Minibinder mutations against ribonuclease P protein component 3

The target is ribonuclease P protein component 3 from Methanococcoides burtonii.

Target sequence: MAERSFYDLSIHYVPDGKNTAEELISMAKHLGFAGIGLSNHSTAEGPLKSDGTEGFDIFRTVELVASNPSKLHGLVGKYRNKVDVLAVHGGDEGINRAAVENSNVDILIHPFTPKGSGLNHVLAKSASENNVAIAFDIDSLIMSRGGRRVHSLSHFRDYLALSRKYDVPMLLTSNALSIFGLRAPREIIALAALFGMEKDEAIMALSETPLKIVQKKRHDKNYVCEGVEIFEPSPSVLGDE

Starting binder: MSKVTREKVEELVEKYSLEELIDILLNSPLSEKENLEVSGAIAYYLSDFESEEDEEEYFEYVEKLAELVNKE

Predicted structure:
Amino acid sequence: MAERSFYDLSIHYVPDGKNTAEELISMAKHLGFAGIGLSNHSTAEGPLKSDGTEGFDIFRTVELVASNPSKLHGLVGKYRNKVDVLAVHGGDEGINRAAVENSNVDILIHPFTPKGSGLNHVLAKSASENNVAIAFDIDSLIMSRGGRRVHSLSHFRDYLALSRKYDVPMLLTSNALSIFGLRAPREIIALAALFGMEKDEAIMALSETPLKIVQKKRHDKNYVCEGVEIFEPSPSVLGDE
Amino acid sequence: MSKVTREKVEELVEKYSLEELIDILLNSPLSEKENLEVSGAIAYYLSDFESEEDEEEYFEYVEKLAELVNKE
């Protein structure tokens, strides 16, 4: 059993959540995380990724909510270069599809729709191809309002089956709206067994998978903005100097 | 209300089987405090503690969260 560094990439702070970034950082350190993603629609102006006191990282996360695919694409474009982690709040088939077809999206959270789980074989294949992780958010499981917990377990089992079949990255996150939604890494890993996630899968979903997300290179040769076709920003050839 | 969530988690584990706790989580309307206690008890059942130190570390985290739930 290798020692792992654990990350919770989606935790909401004021005004999107109920707690300050400082309160959440303090609790996450106490709970044993190596780093967290702090989410706020004004995250570009909020706390930055820490220079890193050894052993704790702070990432900028946004969870985008859009009413249709066109607005989603606009928001992704607006926020991609302002955050470390870009998550999409799903829940609509069009939004779910737009998210998993966009390689600038890191995480799809809450894909369930009124019709069902919100994912199918086609969308799972797209998520795998575009390296979009599917989130198993603990908030939906244990902090939900009303009766949606039972539905969340059923949906998570569906996502797990699809993720295994199509090799979709699987992410565990609290997706907490307050400090009360945070849980220690081993508690999250243990609770993942409720929807059939194996311990090794859960460890990866809370460690290697989030680490890969925050380590993505965003300014490689495939990055193109208006006018870059003639000029390559920080290309690998120039970076050798 | 008790601020000592570890005692409540241990009480739940003593009184209920894992299956019963899962049923409570899935089918009962729970307050934030009850969610912490029940989910903590389930996680305790499912945890593979390697040592007494591992178990103590787990309960330290649970108690810290419980303090925040009870600060109202």

Every structure and change in binding described here is a computer model's prediction, not a measurement.

1. Q: What do Lys64Tyr and Leu68Tyr do in the binder's fourth helix? A: They are expected to enhance affinity, and this becomes the working design. The starting binder has no reliable placement on the target. Now Tyr64 lies against target Met27 and His30, hydrogen-bonding to the histidine, while Tyr68 meets target Met27, Ile179 and Phe180. The rings plausibly cover this largely nonpolar patch, though neither can take sole credit.

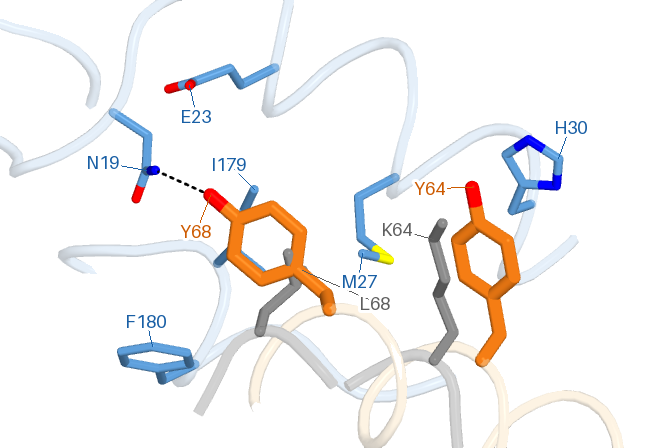
Lys64Tyr and Leu68Tyr, with old side chains in gray, new ones in orange, and target residues including Met27, His30 and Phe180 in blue. Here and below, any dashes link polar atoms that lie close in one sampled model; the description keeps to bonds found in a majority of the models.

2. Q: What if those positions take Tyr64Ile and Tyr68Ala? A: Predicted binding is about the same, so the working design stays. Ile64 touches target His30 without the hydrogen bond, and Ala68 keeps only target Met27. Contacts also shift elsewhere, with a new backbone hydrogen bond from binder Ser28 to target Arg145. Neither ring appears indispensable.

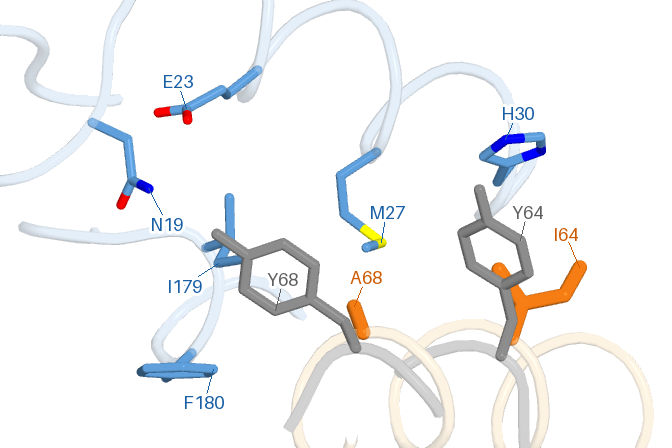
Tyr64Ile and Tyr68Ala with target Met27, His30, Ile179 and Phe180.

3. Q: How do Val69Ala and Glu72Gln fare at the binder's C-terminal end? A: The pair ranks lower and is dropped. Ala69 still touches target Phe180, and Gln72 reaches it too, where glutamate had no steady partner. However, binder Leu46 loses target Ala193 and Leu194, and binder Leu65 loses target Leu31. That lost nonpolar packing may outweigh the gains.

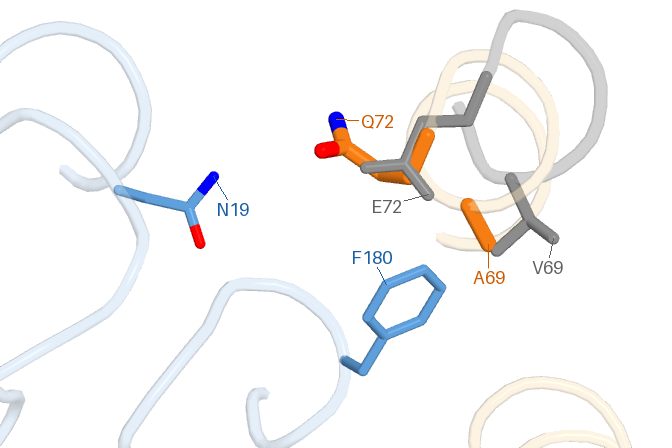
Val69Ala and Glu72Gln with target Asn19 and Phe180.

4. Q: What follows from Leu25Arg in the second helix and Tyr61Leu in the fourth? A: The variant is predicted to bind far worse and is set aside. Binder Leu25 had a backbone hydrogen bond to target Arg149, and Tyr61 rested on target His30, Leu31 and Ala184. Now the binder cannot be placed with confidence. Repulsion between arginines or removal of the ring could be responsible.

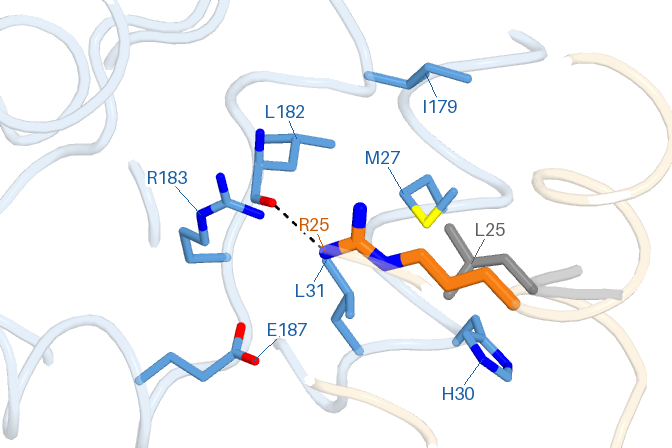
Leu25Arg, with the old binder laid onto the new pose and target His30, Leu31 and Arg183 among the residues drawn.

5. Q: And Leu36Tyr in the third helix, together with Tyr64Thr? A: Expected affinity hardly moves, and neither is kept. Tyr36 only grazes target Arg183, where leucine made fuller contact. Thr64 retains packing with target His30 but gives up the hydrogen bond and target Met27. Gains elsewhere, including a hydrogen bond from binder Glu32 to target Ser178, may compensate.

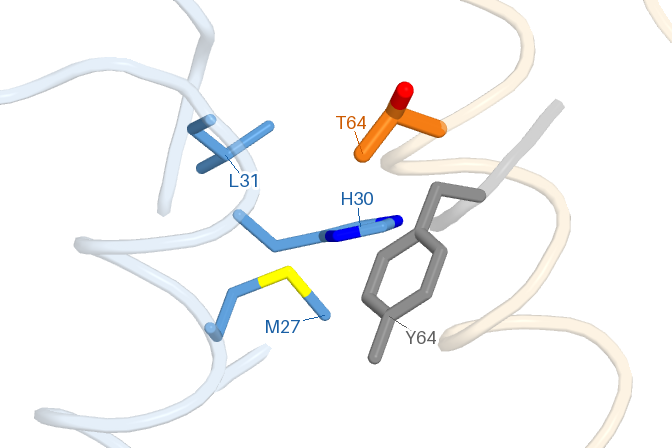
Tyr64Thr with target Met27, His30 and Leu31.

6. Q: What is the effect of Val62Lys in the fourth helix and Glu72Ser at the tail? A: The variant ranks about level with the working design, which stands. Valine only brushed target Glu187; Lys62 forms a salt bridge with it but also approaches the positive target Arg183. Position 72 still has no steady partner. Repulsion and lost packing on target Ala193 and Leu194 may cancel the attraction.

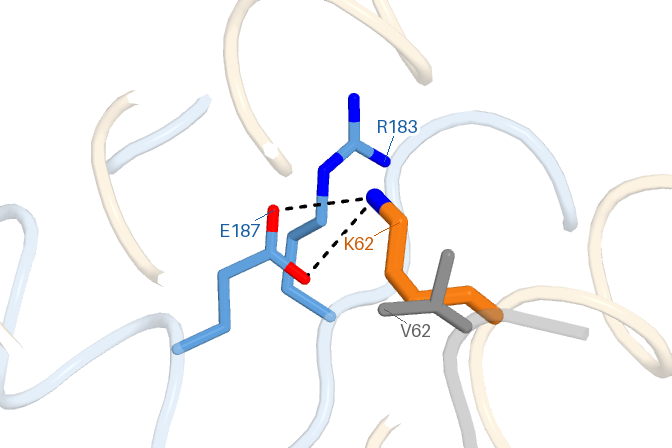
Val62Lys with target Arg183 and Glu187.

7. Q: Suppose the binder takes Leu46Arg in the third helix, along with Val62Ile? A: This is expected to hurt and is not carried forward. Leu46 sat against target Ala190, Ala193 and Leu194, while Val62 scarcely reached target Glu187. The variant has no dependable pose to inspect, but a charged side chain seems a poor match for the leucine's nonpolar patch.

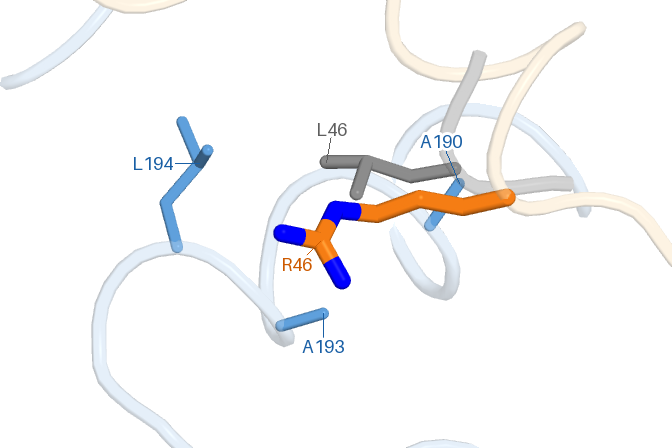
Leu46Arg with target Ala190, Ala193 and Leu194.

8. Q: What about Asn35Thr in the third helix, paired with Tyr68Phe? A: They are expected to reduce affinity, so both are left behind. Asn35 lightly touched target Ile142 and Arg183, and Tyr68 covered target Met27, Ile179 and Phe180. The binder's placement now becomes uncertain. Threonine's branching can disfavor a helix, but the old contacts do not explain the result.

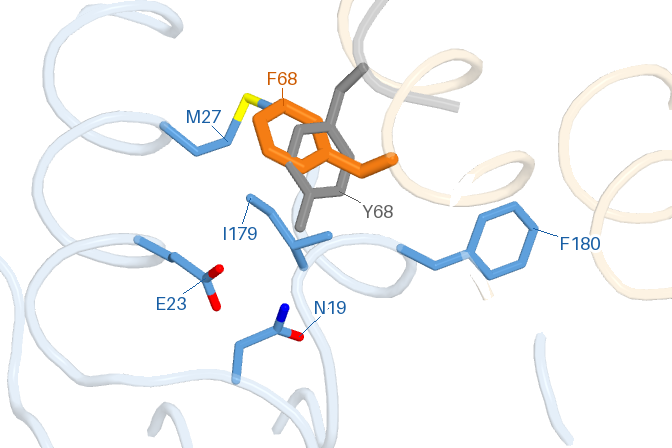
Tyr68Phe with target Met27, Ile179 and Phe180.

9. Q: How does Leu46Arg do when its partner is Leu36Met? A: The design is predicted to bind worse and is dropped. Met36 preserves the contact with target Arg183. Arg46 keeps target Ala190 and Ala193 but loses Leu194, while binder Ile42 leaves target Leu191 and Leu194. Binder Ser39 also loses its hydrogen bond to target Arg183. The arginine may unsettle packing along the third helix.

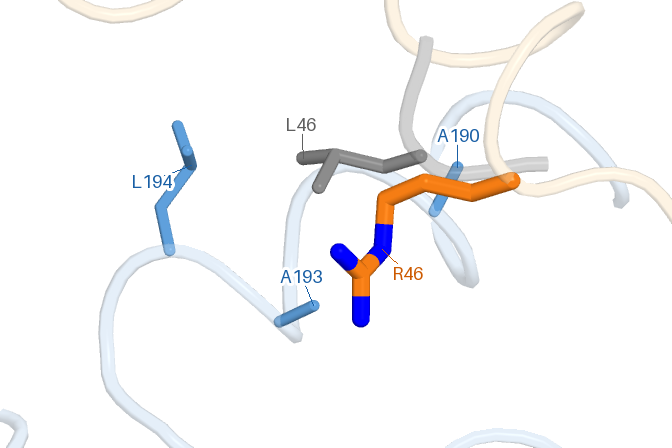
Leu46Arg beside target Ala190, Ala193 and Leu194.

10. Q: What comes of Ser39Gln in the third helix and Tyr68Lys? A: The combination ranks far lower and is discarded. Ser39 hydrogen-bonded to target Arg183, and Tyr68 lay on target Met27, Ile179 and Phe180; afterward, no trustworthy pose emerges. Glutamine may be too long for the serine's space, or lysine may suit the nonpolar patch poorly.

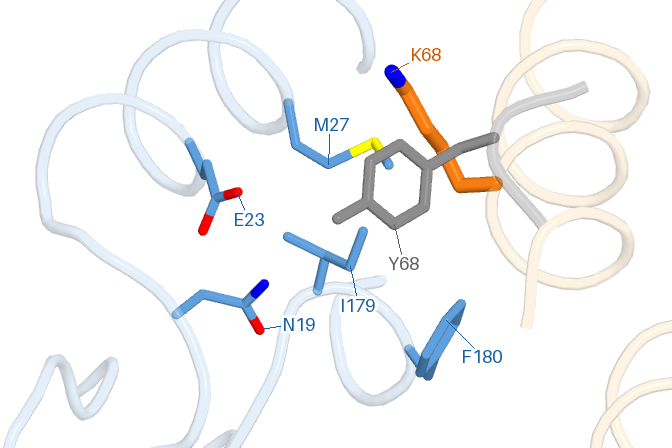
Tyr68Lys with target Met27, Ile179 and Phe180.

11. Q: Where do Gly40Phe in the third helix and Tyr68Ala lead? A: The pair is expected to help, and both enter the working design. Phe40 rests against target Glu187, which glycine hardly reached, while Ala68 only skims target Met27 and Ile179. Binder Leu25, Leu26 and Glu32 gain packing on target Arg149, Val150 and Met143, respectively. Replacing glycine may add contact surface and steady the helix, but this round does not isolate that mutation.

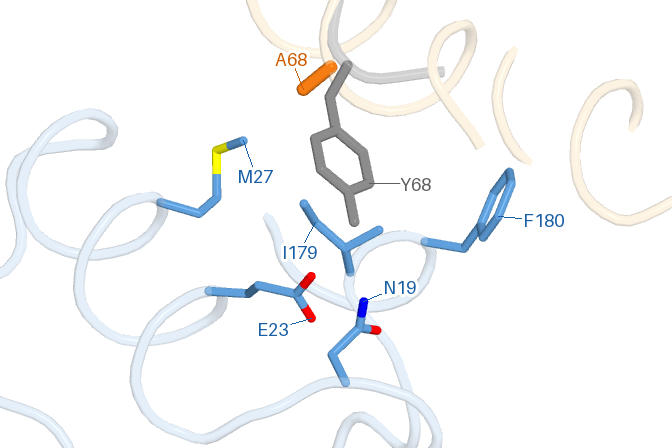
Tyr68Ala with target Met27, Ile179 and Phe180.

12. Q: What happens with Leu46Arg and, in the adjoining loop, Ser47Ile? A: Affinity is expected to fall sharply, and the working design is unchanged. Leu46 covered target Ala190, Ala193 and Leu194, with Ser47 just reaching Ala190. The variant cannot be positioned reliably. Every pairing with Leu46Arg has ranked lower, which casts suspicion on the arginine, although it never appears alone.

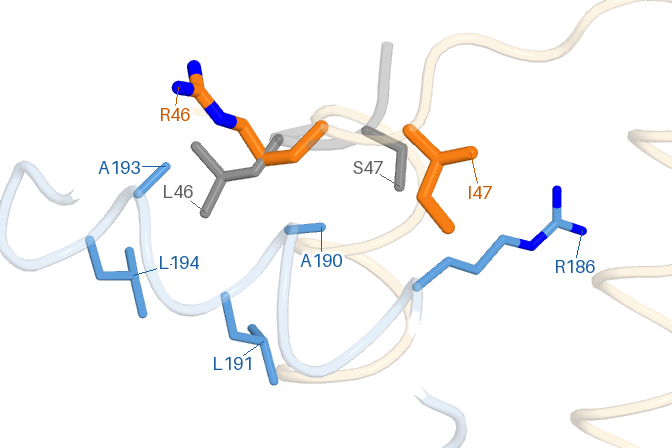
Leu46Arg and Ser47Ile with target Ala190, Ala193 and Leu194.

13. Q: How do Glu32Leu and Asn35Ser play out, early in the third helix? A: They rank lower and are not retained. Leu32 keeps the packing on target Met143 and Phe180 but cannot form glutamate's salt bridge with target Lys18. Ser35 hydrogen-bonds to target Arg149, as asparagine does in the working design. The missing charge pair is a plausible cause, though binder Leu36 and Tyr58 also lose target Arg183 and Arg186, respectively.

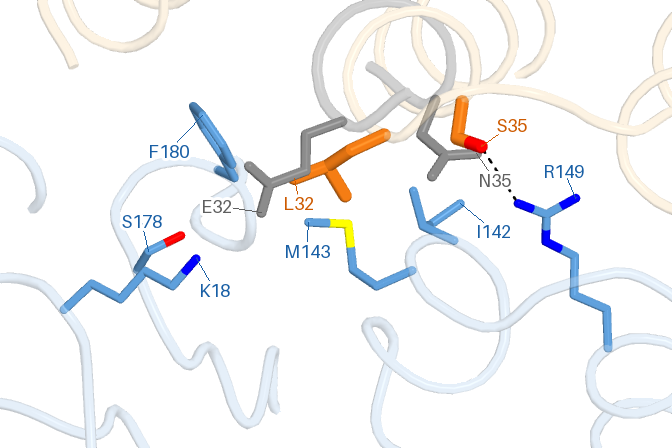
Glu32Leu and Asn35Ser with target Lys18, Met143, Arg149 and Phe180.

14. Q: What should we expect from Leu30Phe in a loop and Tyr58Ile in the fourth helix? A: The variant is predicted to bind much worse and is set aside. Leu30 made a backbone hydrogen bond to target Arg145, and Tyr58 lay against target Arg186. No convincing placement remains. Phenylalanine might disturb the loop, or isoleucine might poorly replace a flat ring against arginine.

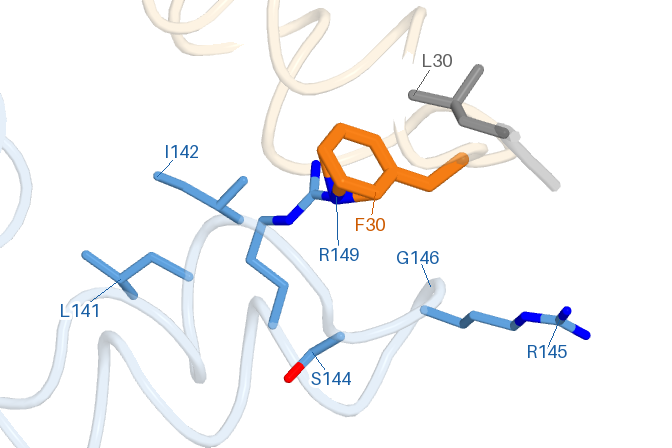
Leu30Phe with target Ile142, Arg145 and Arg149.

15. Q: And Pro29Asp in that loop, with Asp54Gln in the fourth helix? A: These are expected to reduce affinity, and neither stays. Like proline, Asp29 makes only glancing contact with target Arg145. Gln54 touches target Arg186 but lacks aspartate's salt bridge to it. Losing that attraction, along with some third-helix packing, may explain the decline.

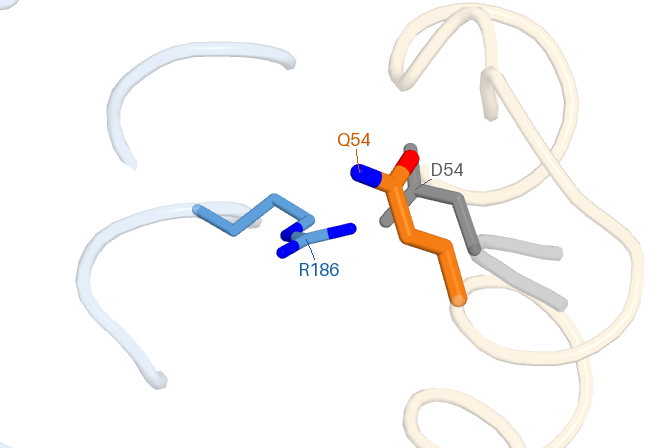
Asp54Gln with target Arg186.

16. Q: What do Leu26Asp in the second helix and Glu32Asp bring? A: The variant is predicted to bind far better and becomes the working design. Leu26 lay against target Arg149 and Val150. Asp26 keeps the valine contact, forms a salt bridge with that arginine, and makes a backbone-to-backbone hydrogen bond with target Gly146. Asp32 switches its salt bridge from target Lys18 to Arg145, retaining target Phe180 but not Met143. Pairing short acidic side chains with these arginines probably drives the gain, though their shares cannot be separated.

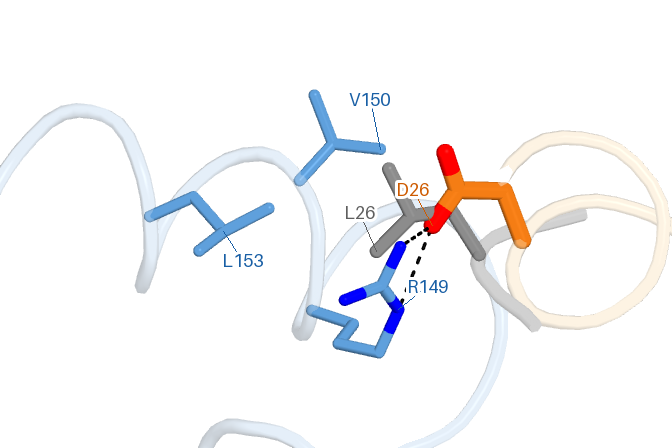
Leu26Asp with target Arg149, Val150 and Leu153.

The best design overall comes from round 16 and ranks far higher than the start. It carries Leu26Asp, Glu32Asp, Gly40Phe, Lys64Tyr and Leu68Ala, and its interface is predicted with confidence.

Final binder: MSKVTREKVEELVEKYSLEELIDILDNSPLSDKENLEVSFAIAYYLSDFESEEDEEEYFEYVEYLAEAVNKE

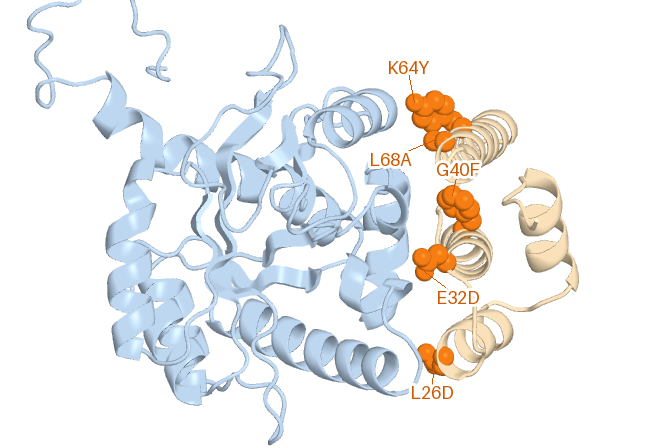
The final complex, with the target in pale blue, the binder in pale orange and side chains that differ from the start as orange spheres.

What, then, does this target want? The predictions favor acidic side chains that reach its arginines: binder Asp26, Asp32 and Asp54 pair with target Arg149, Arg145 and Arg186, respectively. They also favor nonpolar residues at binder positions 22, 42, 43 and 46, covering the patch formed by target Ala190, Leu191 and Leu194.

Rings supply further modelled contact, with binder Phe40 and Tyr61 on target Glu187 and binder Tyr58 on target Arg186. The binder's small, polar Ser39 hydrogen-bonds to target Arg183. Binder Tyr64 fits target Met27 and His30, although variants with isoleucine or threonine there rank similarly, and position 68 can be as small as alanine.

The predictions disfavor arginine at binder position 46 and variants that remove the negative charge at 32 or 54. They also suggest caution in changing binder Leu25, Leu30, Ser39, Tyr58 or Tyr61. Because the mutations come in pairs, each preference for a single position remains an inference.